Client: The target is an immunity protein from the Klebsiella/Raoultella group.

Target sequence: MSDIELERFKTMLREESIDDLLTALAYKMPLHRLDPLIIRGRTEHITNSELIESFDRLYKAGILMTGENGQVVKGPKWVEPEFVKTEKYFPHPR

Starting antibody Fv: VH: QVQLQQSGAELMKPGASVKISCKATGYKLSLYFIAWVKQRPGHGLEWIGEIFPRYGIMNYNEKFKGKATFTADTSSNTAYMQLSSLTSEDSAVYYCARSWAAEHDFEYWGQGTTLTVSS VL: DIQMTQTTSSLSASLGDRVTISCRASQDESSKLNWYQQKPDGTVKLLIYYNNKLASGVPSRFSGSGSGTDYSLTISNLEQEDIATYFCQQLSYDDITFGGGTKLEIK

Modelled complex:
């Protein structure tokens, strides 16, 4: 990962809401890999309780759900977060 | 007072399956991750994986996928780990442990369950 | 793919001594390091979390230090109850990894 890409990734982790980060990332990687990244990437103190409460909100809203093998998957009300739709941090060539 | 009480020692033959229980008292099992850890003499401690019972979220160490299966029964406040297709390499002491949130600080441990697999 | 090495597998000391147990990570990818005590009967408890923070109910004669790849657990004023095996544990991006353990015996 280039220095520019790394800095964009850190900025994303720092600036976006925990709910939006989990919506974008939690179905792609297990929590034990994601949790250290989120905690390490933010300048504001967040707690693991806040992380779990975000999961609770997203599960209750139907945005995330648990698949057959215990993995986190997109729920029926999953909606791509705005920062992903606009390619705010990682522009995609067209 | 938080306690994790595990099921007793098991003596098993190769090829069998075994299910180890971890009963929580002093808190609701559904509200915390339960991790499973393997200890063999000379091999230290290995994290097998974890379950978050409220939503059935499970994370496995790649080395144990296909070997270990986690379940939980929130009505009995008990977590379970099943080990399948047992070999002598599965002979170990197995622990359950509760972590504080998702930080994987294992503050409470069960007493351990000894599994012996011999032919 | 991080490995945790405790180069000293066994250590013998006298009551009242100050002992240091070392733990080395193969790479500086860890965000935190924990220490656990396993008594001879198999009982395990958390001693130190996040490199140097004392867990609840742990005597102040235990302390943690270090950063990057090199970490230490120090036990001052060694007591009989400190006979145990001590494990470091690191949370890394790849997985949760424990050291091989250091068995402490008292002469």
């Amino acid at each position: 990962m280039s220095d520019i890409e790394l800095e964009r990734f850190k900025t994303m982790l720092r600036e976006e809401s925990i709910d939006d980060l989990l919506t974008a990332l939690a179905y792609k990687m297990p929590l034990h890999r994601l949790d250290p990244l989120i905690i390490r990437g933010r300048t504001e103190h967040i707690t693991n309780s806040e992380l779990i409460e975000s999961f609770d909100r997203l599960y209750k809203a139907g945005i995330l759900m648990t698949g057959e093998n215990g993995q986190v998957v997109k729920g029926p009300k999953w909606v791509e977060p705005e920062f992903v739709k606009t390619e705010k941090y990682f522009p995609h060539p067209r | 007072q938080v306690q994790l009480q595990q099921s007793g020692a098991e003596l098993m033959k190769p090829g069998a399956s075994v299910k180890i229980s971890c009963k929580a008292t002093g808190y609701k099992l559904s509200l915390y991750f339960i991790a499973w850890v393997k200890q063999r003499p000379g091999h230290g401690l290995e994290w097998i994986g974890e379950i978050f019972p409220r939503y059935g979220i499970m994370n496995y160490n790649e080395k144990f996928k296909g070997k270990a299966t986690f379940t939980a029964d929130t009505s009995s406040n008990t977590a379970y780990m099943q080990l399948s297709s047992l070999t002598s390499e599965d002979s170990a002491v197995y622990y359950c442990a509760r972590s504080w949130a998702a930080e994987h600080d294992f503050e409470y441990w069960g007493q351990g369950t000894t599994l012996t697999v011999s032919s | 793919d991080i490995q945790m090495t405790q180069t000293t597998s066994s250590l013998s000391a006298s009551l009242g001594d100050r002992v240091t147990i070392s733990c080395r990570a193969s790479q500086d990818e860890s965000s935190k390091l924990n220490w656990y005590q396993q008594k001879p009967d198999g009982t395990v408890k958390l001693l130190i979390y996040y490199n140097n923070k004392l867990a609840s109910g742990v005597p102040s004669r235990f302390s943690g230090s270090g950063s990057g790849t090199d970490y230490s657990l120090t036990i001052s004023n060694l007591e009989q109850e400190d006979i145990a095996t001590y494990f470091c544990q690191q949370l890394s991006y790849d997985d949760i990894t424990f050291g091989g353990g250091t068995k402490l015996e008292i002469k």

Consultant: Every structure and binding effect here is a model's prediction, untested by any assay.

Client: Numbering each chain sequentially, round one tries heavy-chain R54N, G56D and E103D. What happens?

Consultant: Arg54 forms a salt bridge with target Asp56, while Gly56 and Glu103 only graze the target. The variant ranks worse, so the starting design stays. No reliable pose emerges, making the lost charge pair only a possible explanation.

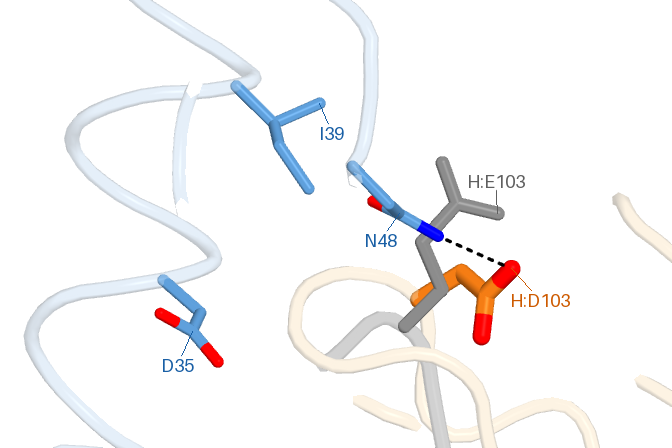
Heavy-chain E103D, old side chain gray and new orange, with target Asp35, Ile39 and Asn48 in blue. Dashes in these pictures mark polar contacts in a single prediction; the text follows the consensus of the predictions, so the two can differ.

Client: What about heavy-chain L31D and A101L?

Consultant: Heavy-chain Leu31 has no stable contact, and Ala101 rests against target Asn48. The pair is predicted to improve binding and becomes the current lead. Both new residues make backbone hydrogen bonds to target Asn48 and touch Ile52. Leu101 also reaches target Leu31, Leu51 and Phe55, plausibly filling a hydrophobic patch, though neither mutation is isolated.

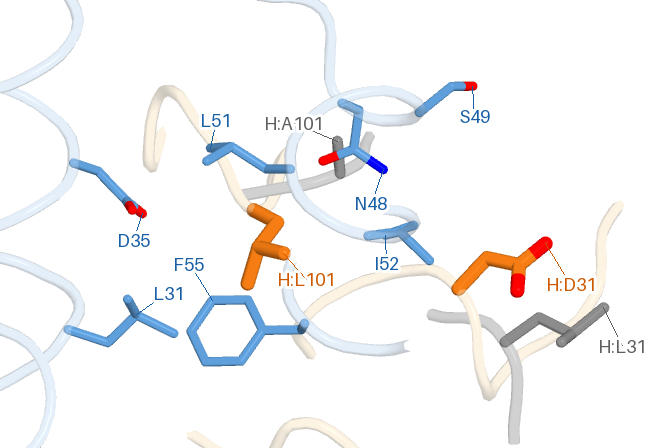
Heavy-chain A101L and L31D with target Leu31, Asn48, Leu51, Ile52 and Phe55.

Client: And heavy-chain G56N with light-chain D95E?

Consultant: Gly56 skims target Thr66 and Gly70, and Asp95 skims target His32. Predicted affinity is about unchanged, so neither is kept. Asn56 stays peripheral and Glu95 finds no lasting partner, suggesting little is at stake.

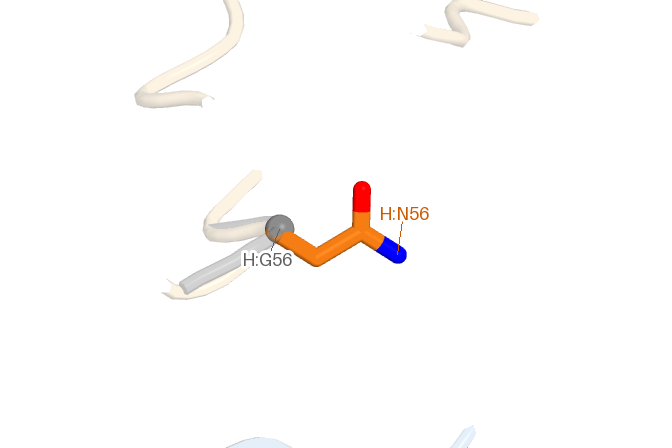
Heavy-chain G56N, with no target residue near enough to draw.

Client: Next come heavy-chain A102T and light-chain Y93G and D94E.

Consultant: Ala102 sits loosely near target Ile46 and Leu51, Tyr93 leans on target Arg33, and Asp94's backbone bonds to target His32. This ranks better, and all three carry forward. Thr102 settles against Ile46 and Leu51, the Gly93 and Glu94 backbones bond to His32, and Glu94 forms a salt bridge with Arg33. Glutamate's longer reach and threonine's added bulk may both contribute.

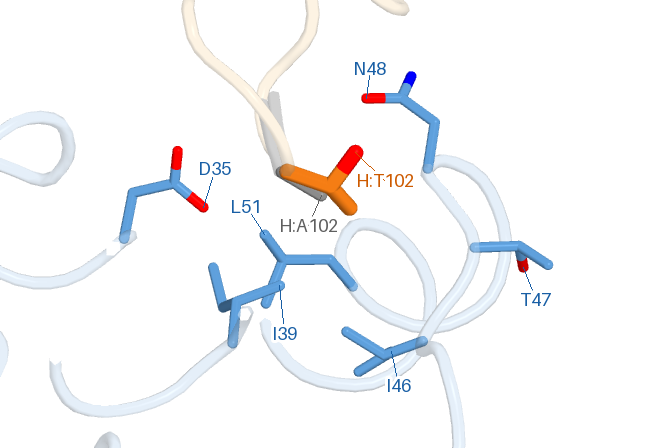
Heavy-chain A102T with target Ile39, Ile46, Asn48 and Leu51.

Client: How do heavy-chain W100V and light-chain L91Y and S92F fare?

Consultant: Trp100 contacts target Asn48, Leu91 brushes target His32 and Arg33, and Ser92's backbone bonds to that arginine. Predicted affinity is higher, making this the current lead. Val100 and Phe92 preserve their predecessors' contacts, Tyr91 meets target Pro36, and heavy-chain Glu50 gains a hydrogen bond to His32. Aromatic rings pair well with proline, which may explain part of the gain.

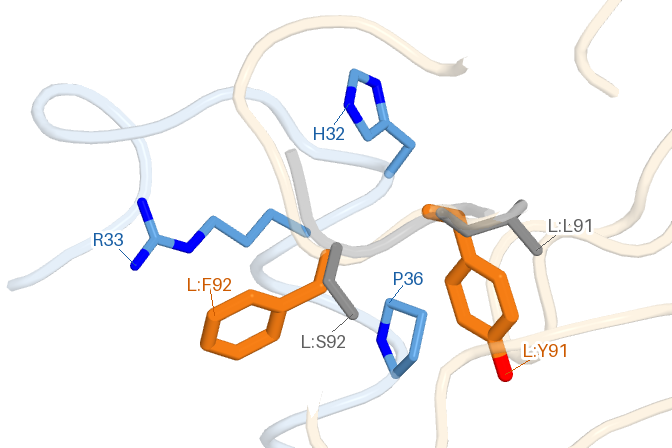
Light-chain L91Y and S92F with target His32, Arg33 and Pro36.

Client: What of heavy-chain E50S and G56N with light-chain I96P?

Consultant: Glu50 hydrogen-bonds to target His32, and Ile96 lies against it. The set is predicted to impair binding and is dropped. Ser50 loses the bond, Pro96 hardly reaches the histidine, and heavy-chain Glu103 loses its salt bridge to target Arg40. Since G56N seemed harmless earlier, the looser hold on His32 is a likelier cause.

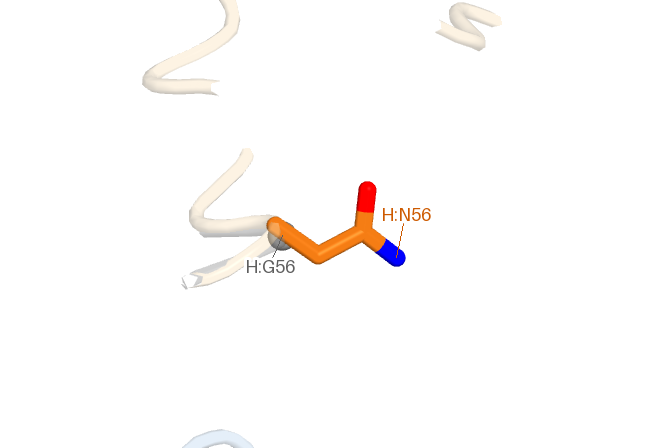
Heavy-chain G56N, without any target residue in drawing range.

Client: Then light-chain F92K and D95E?

Consultant: Phe92's backbone bonds to target Arg33, while Asp95 is marginal. This ranks far worse and is discarded. Neither replacement holds a contact, and heavy-chain contacts with target His32, Phe55 and Arg40 disappear. D95E appeared tolerated before, so suspicion falls on placing lysine near the positive Arg33.

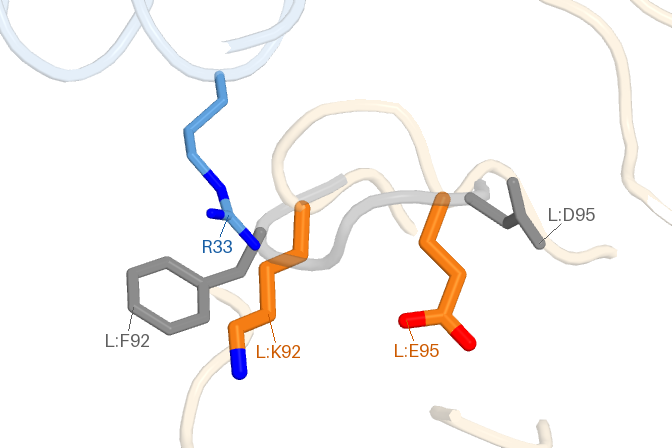
Light-chain F92K and D95E with target Arg33.

Client: Round eight combines heavy-chain V100N with light-chain Y91A and F92W.

Consultant: The original residues meet target Asn48, Pro36 and Arg33, respectively. Predicted affinity is lower, so the current lead stands. Asn100 and Trp92 retain their partners, but Ala91 no longer reaches Pro36. Removing that ring probably costs something, although heavy-chain contacts shift too.

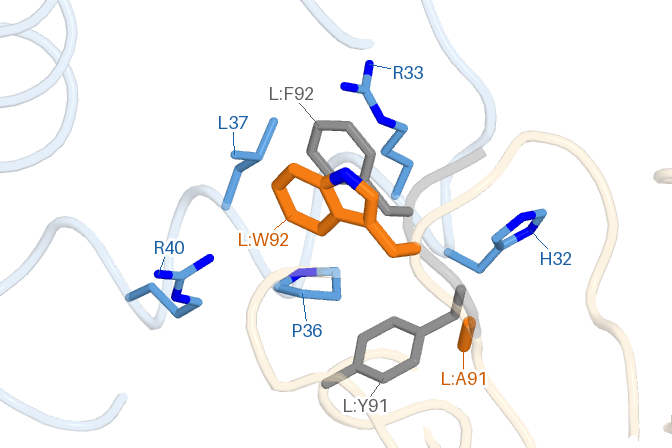
Light-chain F92W and Y91A with target His32, Arg33 and Pro36.

Client: What about heavy-chain D31E, F33I and T102R?

Consultant: Asp31 engages target Asn48 and Ile52, Phe33 touches target Leu31, and Thr102 now lies against target Ile39. The variant ranks about the same and is not adopted. Arg102 gains a salt bridge to target Asp35 but approaches the like-charged Arg40, while Glu31 and Ile33 make only faint contact. Gains and losses may cancel.

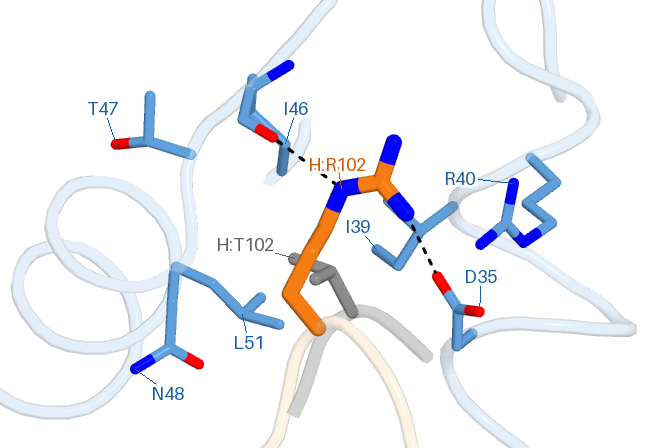
Heavy-chain T102R with target Asp35, Ile39, Arg40 and Asn48.

Client: And heavy-chain R54H with V100L?

Consultant: Arg54 lies along target Ile52 and pairs with Asp56; Val100 touches target Asn48. Predicted affinity is far lower, and both are rejected. Leu100 keeps its contact, but His54 scarcely reaches Asp56, and heavy-chain contacts with target Leu31 and His32 thin out. The likely problem is that a shorter, mostly neutral histidine cannot replace the salt bridge.

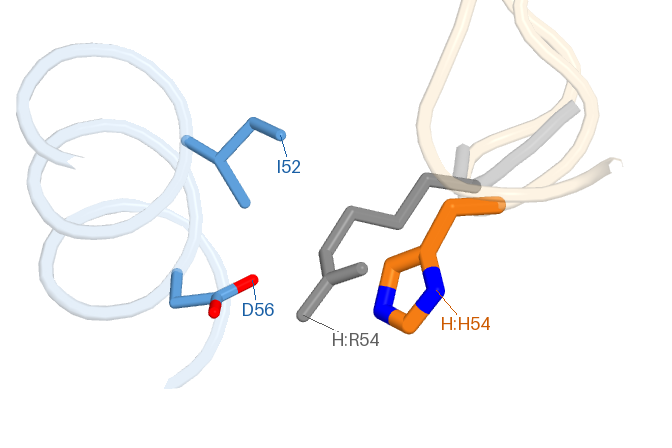
Heavy-chain R54H with target Ile52 and Asp56.

Client: How about heavy-chain F52H, M58L and L101E?

Consultant: Phe52 grazes target Ile52, Met58 pairs backbones with target Gly70, and Leu101 nestles among target Asn48, Leu51 and Phe55. The combination is predicted to impair binding severely and is set aside. Its pose is too uncertain to read contacts from, but burying a charge in that hydrophobic patch would plausibly be costly.

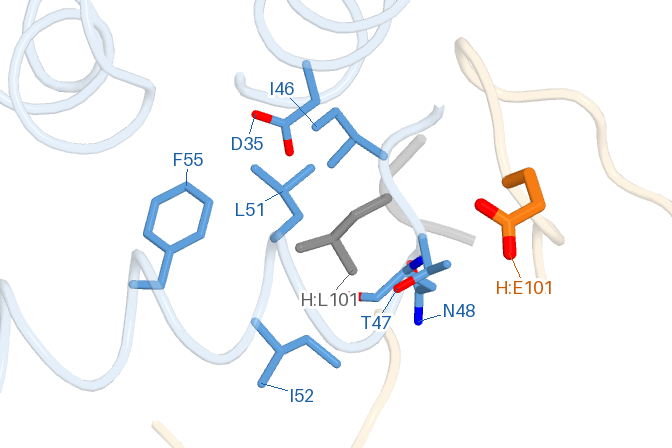
Heavy-chain L101E, overlaid on the earlier design's pose, with target Asn48, Leu51, Ile52 and Phe55.

Client: Next are light-chain F92D and D95T.

Consultant: Phe92 still bonds through its backbone to target Arg33, and Asp95 brushes target His32. The result ranks far worse, leaving the current lead in place. Neither newcomer keeps a contact, and light-chain Gly93 loses its His32 bond and Glu94 its Arg33 bridge. With both charges faring badly at 92, repulsion alone seems insufficient; the loop may need an uncharged residue there.

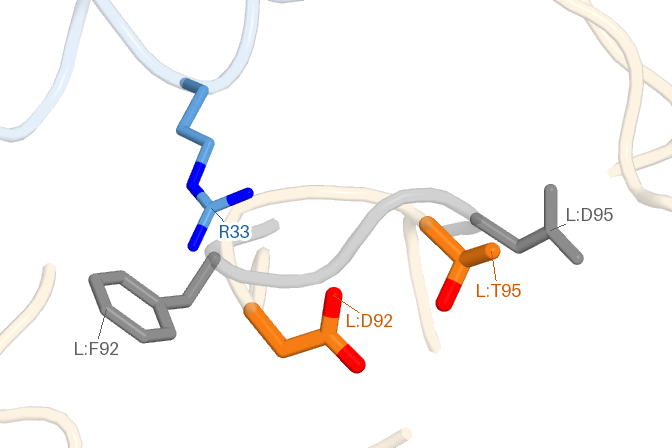
Light-chain F92D and D95T with target Arg33.

Client: What do heavy-chain F52M, L101R and T102S do?

Consultant: Phe52 is marginal, Leu101 contacts target Asn48, Leu51 and Phe55, and Thr102 touches target Ile39. These mutations are predicted to impair binding and are not kept. Met52 and Ser102 behave like their predecessors. Arg101 retains Leu51 and bridges to target Asp35 but gives up Asn48 and Phe55, apparently a poor trade.

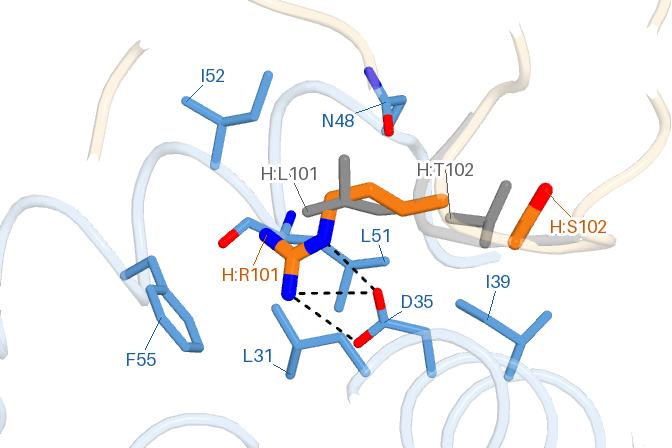
Heavy-chain L101R and T102S with target Asp35, Ile39, Leu51 and Phe55.

Client: And heavy-chain Y55H with light-chain K32F?

Consultant: Tyr55 touches target Phe55 and Tyr59 and hydrogen-bonds to Asp56 and Thr66; Lys32 only skims target Leu37. The pair ranks better and becomes the current lead. His55 keeps those partners except Phe55, while Phe32 covers target Arg33, Pro36 and Leu37. That largely nonpolar surface probably suits a ring better than lysine.

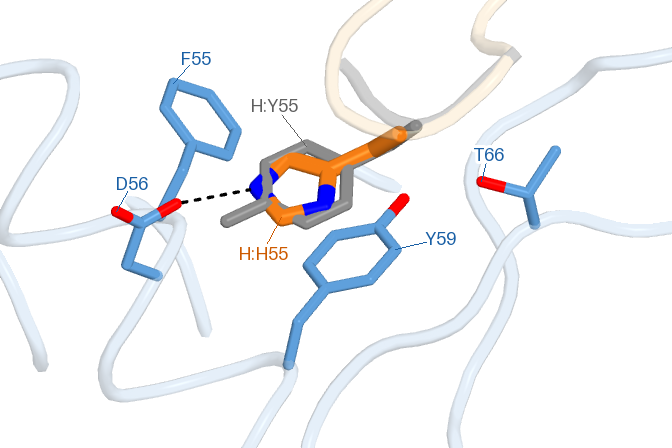
Heavy-chain Y55H with target Phe55, Asp56, Tyr59 and Thr66.

Client: What about heavy-chain H55Y and M58I?

Consultant: His55 engages target Asp56, Tyr59 and Thr66, and Met58 pairs with target Gly70. Predicted affinity is essentially level, so the current lead remains. Tyr55 regains target Phe55, and Ile58 preserves the backbone bond. Restoring tyrosine at little apparent cost suggests that light-chain K32F drove the previous gain, though M58I clouds the comparison.

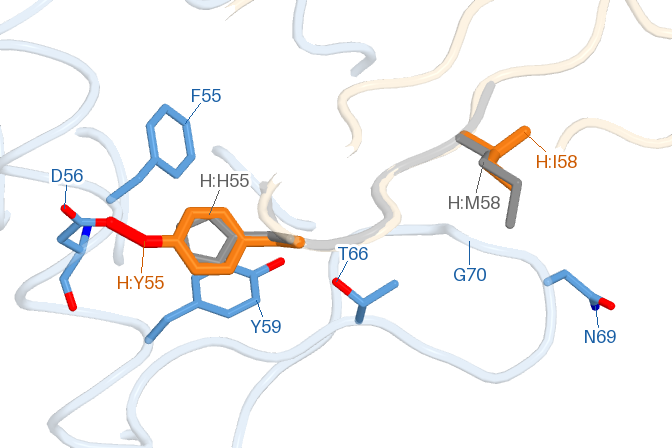
Heavy-chain H55Y and M58I with target Phe55, Asp56, Tyr59, Thr66 and Gly70.

Client: Which design is best overall?

Consultant: The one from round fourteen, which ranks far better than the start and has a confidently predicted interface. It carries heavy-chain L31D, Y55H, W100V, A101L and A102T, and light-chain K32F, L91Y, S92F, Y93G and D94E.

Its sequence: VH: QVQLQQSGAELMKPGASVKISCKATGYKLSDYFIAWVKQRPGHGLEWIGEIFPRHGIMNYNEKFKGKATFTADTSSNTAYMQLSSLTSEDSAVYYCARSVLTEHDFEYWGQGTTLTVSS VL: DIQMTQTTSSLSASLGDRVTISCRASQDESSFLNWYQQKPDGTVKLLIYYNNKLASGVPSRFSGSGSGTDYSLTISNLEQEDIATYFCQQYFGEDITFGGGTKLEIK

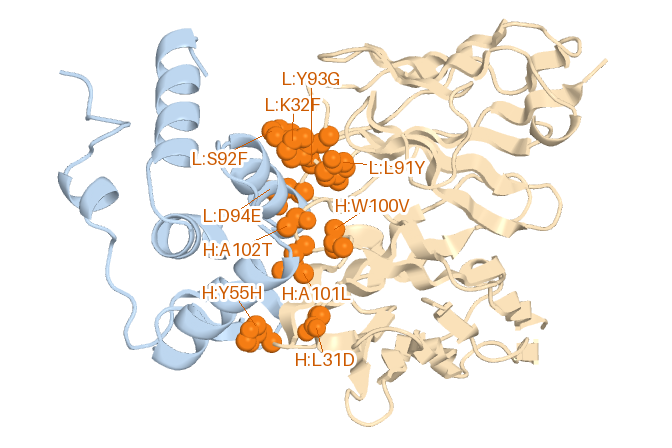
The whole final complex, target pale blue and binder pale orange, with side chains changed from the start as orange spheres.

Client: So what does this target want from a binder?

Consultant: On the heavy chain, the predictions favor leucine at 101 against target Leu51, Ile52 and Phe55, arginine at 54 for target Asp56, and histidine or tyrosine at 55 beside it. They also favor surrounding target His32 with heavy-chain Glu50, light-chain Ile96 and the backbone of light-chain 93 and 94. On the light chain, aromatic rings at 32 and 91 suit target Pro36, an uncharged residue such as phenylalanine suits 92, and glutamate at 94 reaches target Arg33.

They disfavor either charge at heavy-chain 101 or light-chain 92, and shorter side chains at heavy-chain 50 and 54 or light-chain 91. A new salt bridge does not appear to pay when existing packing is lost. Because the mutations come in groups, each of these preferences remains an inference.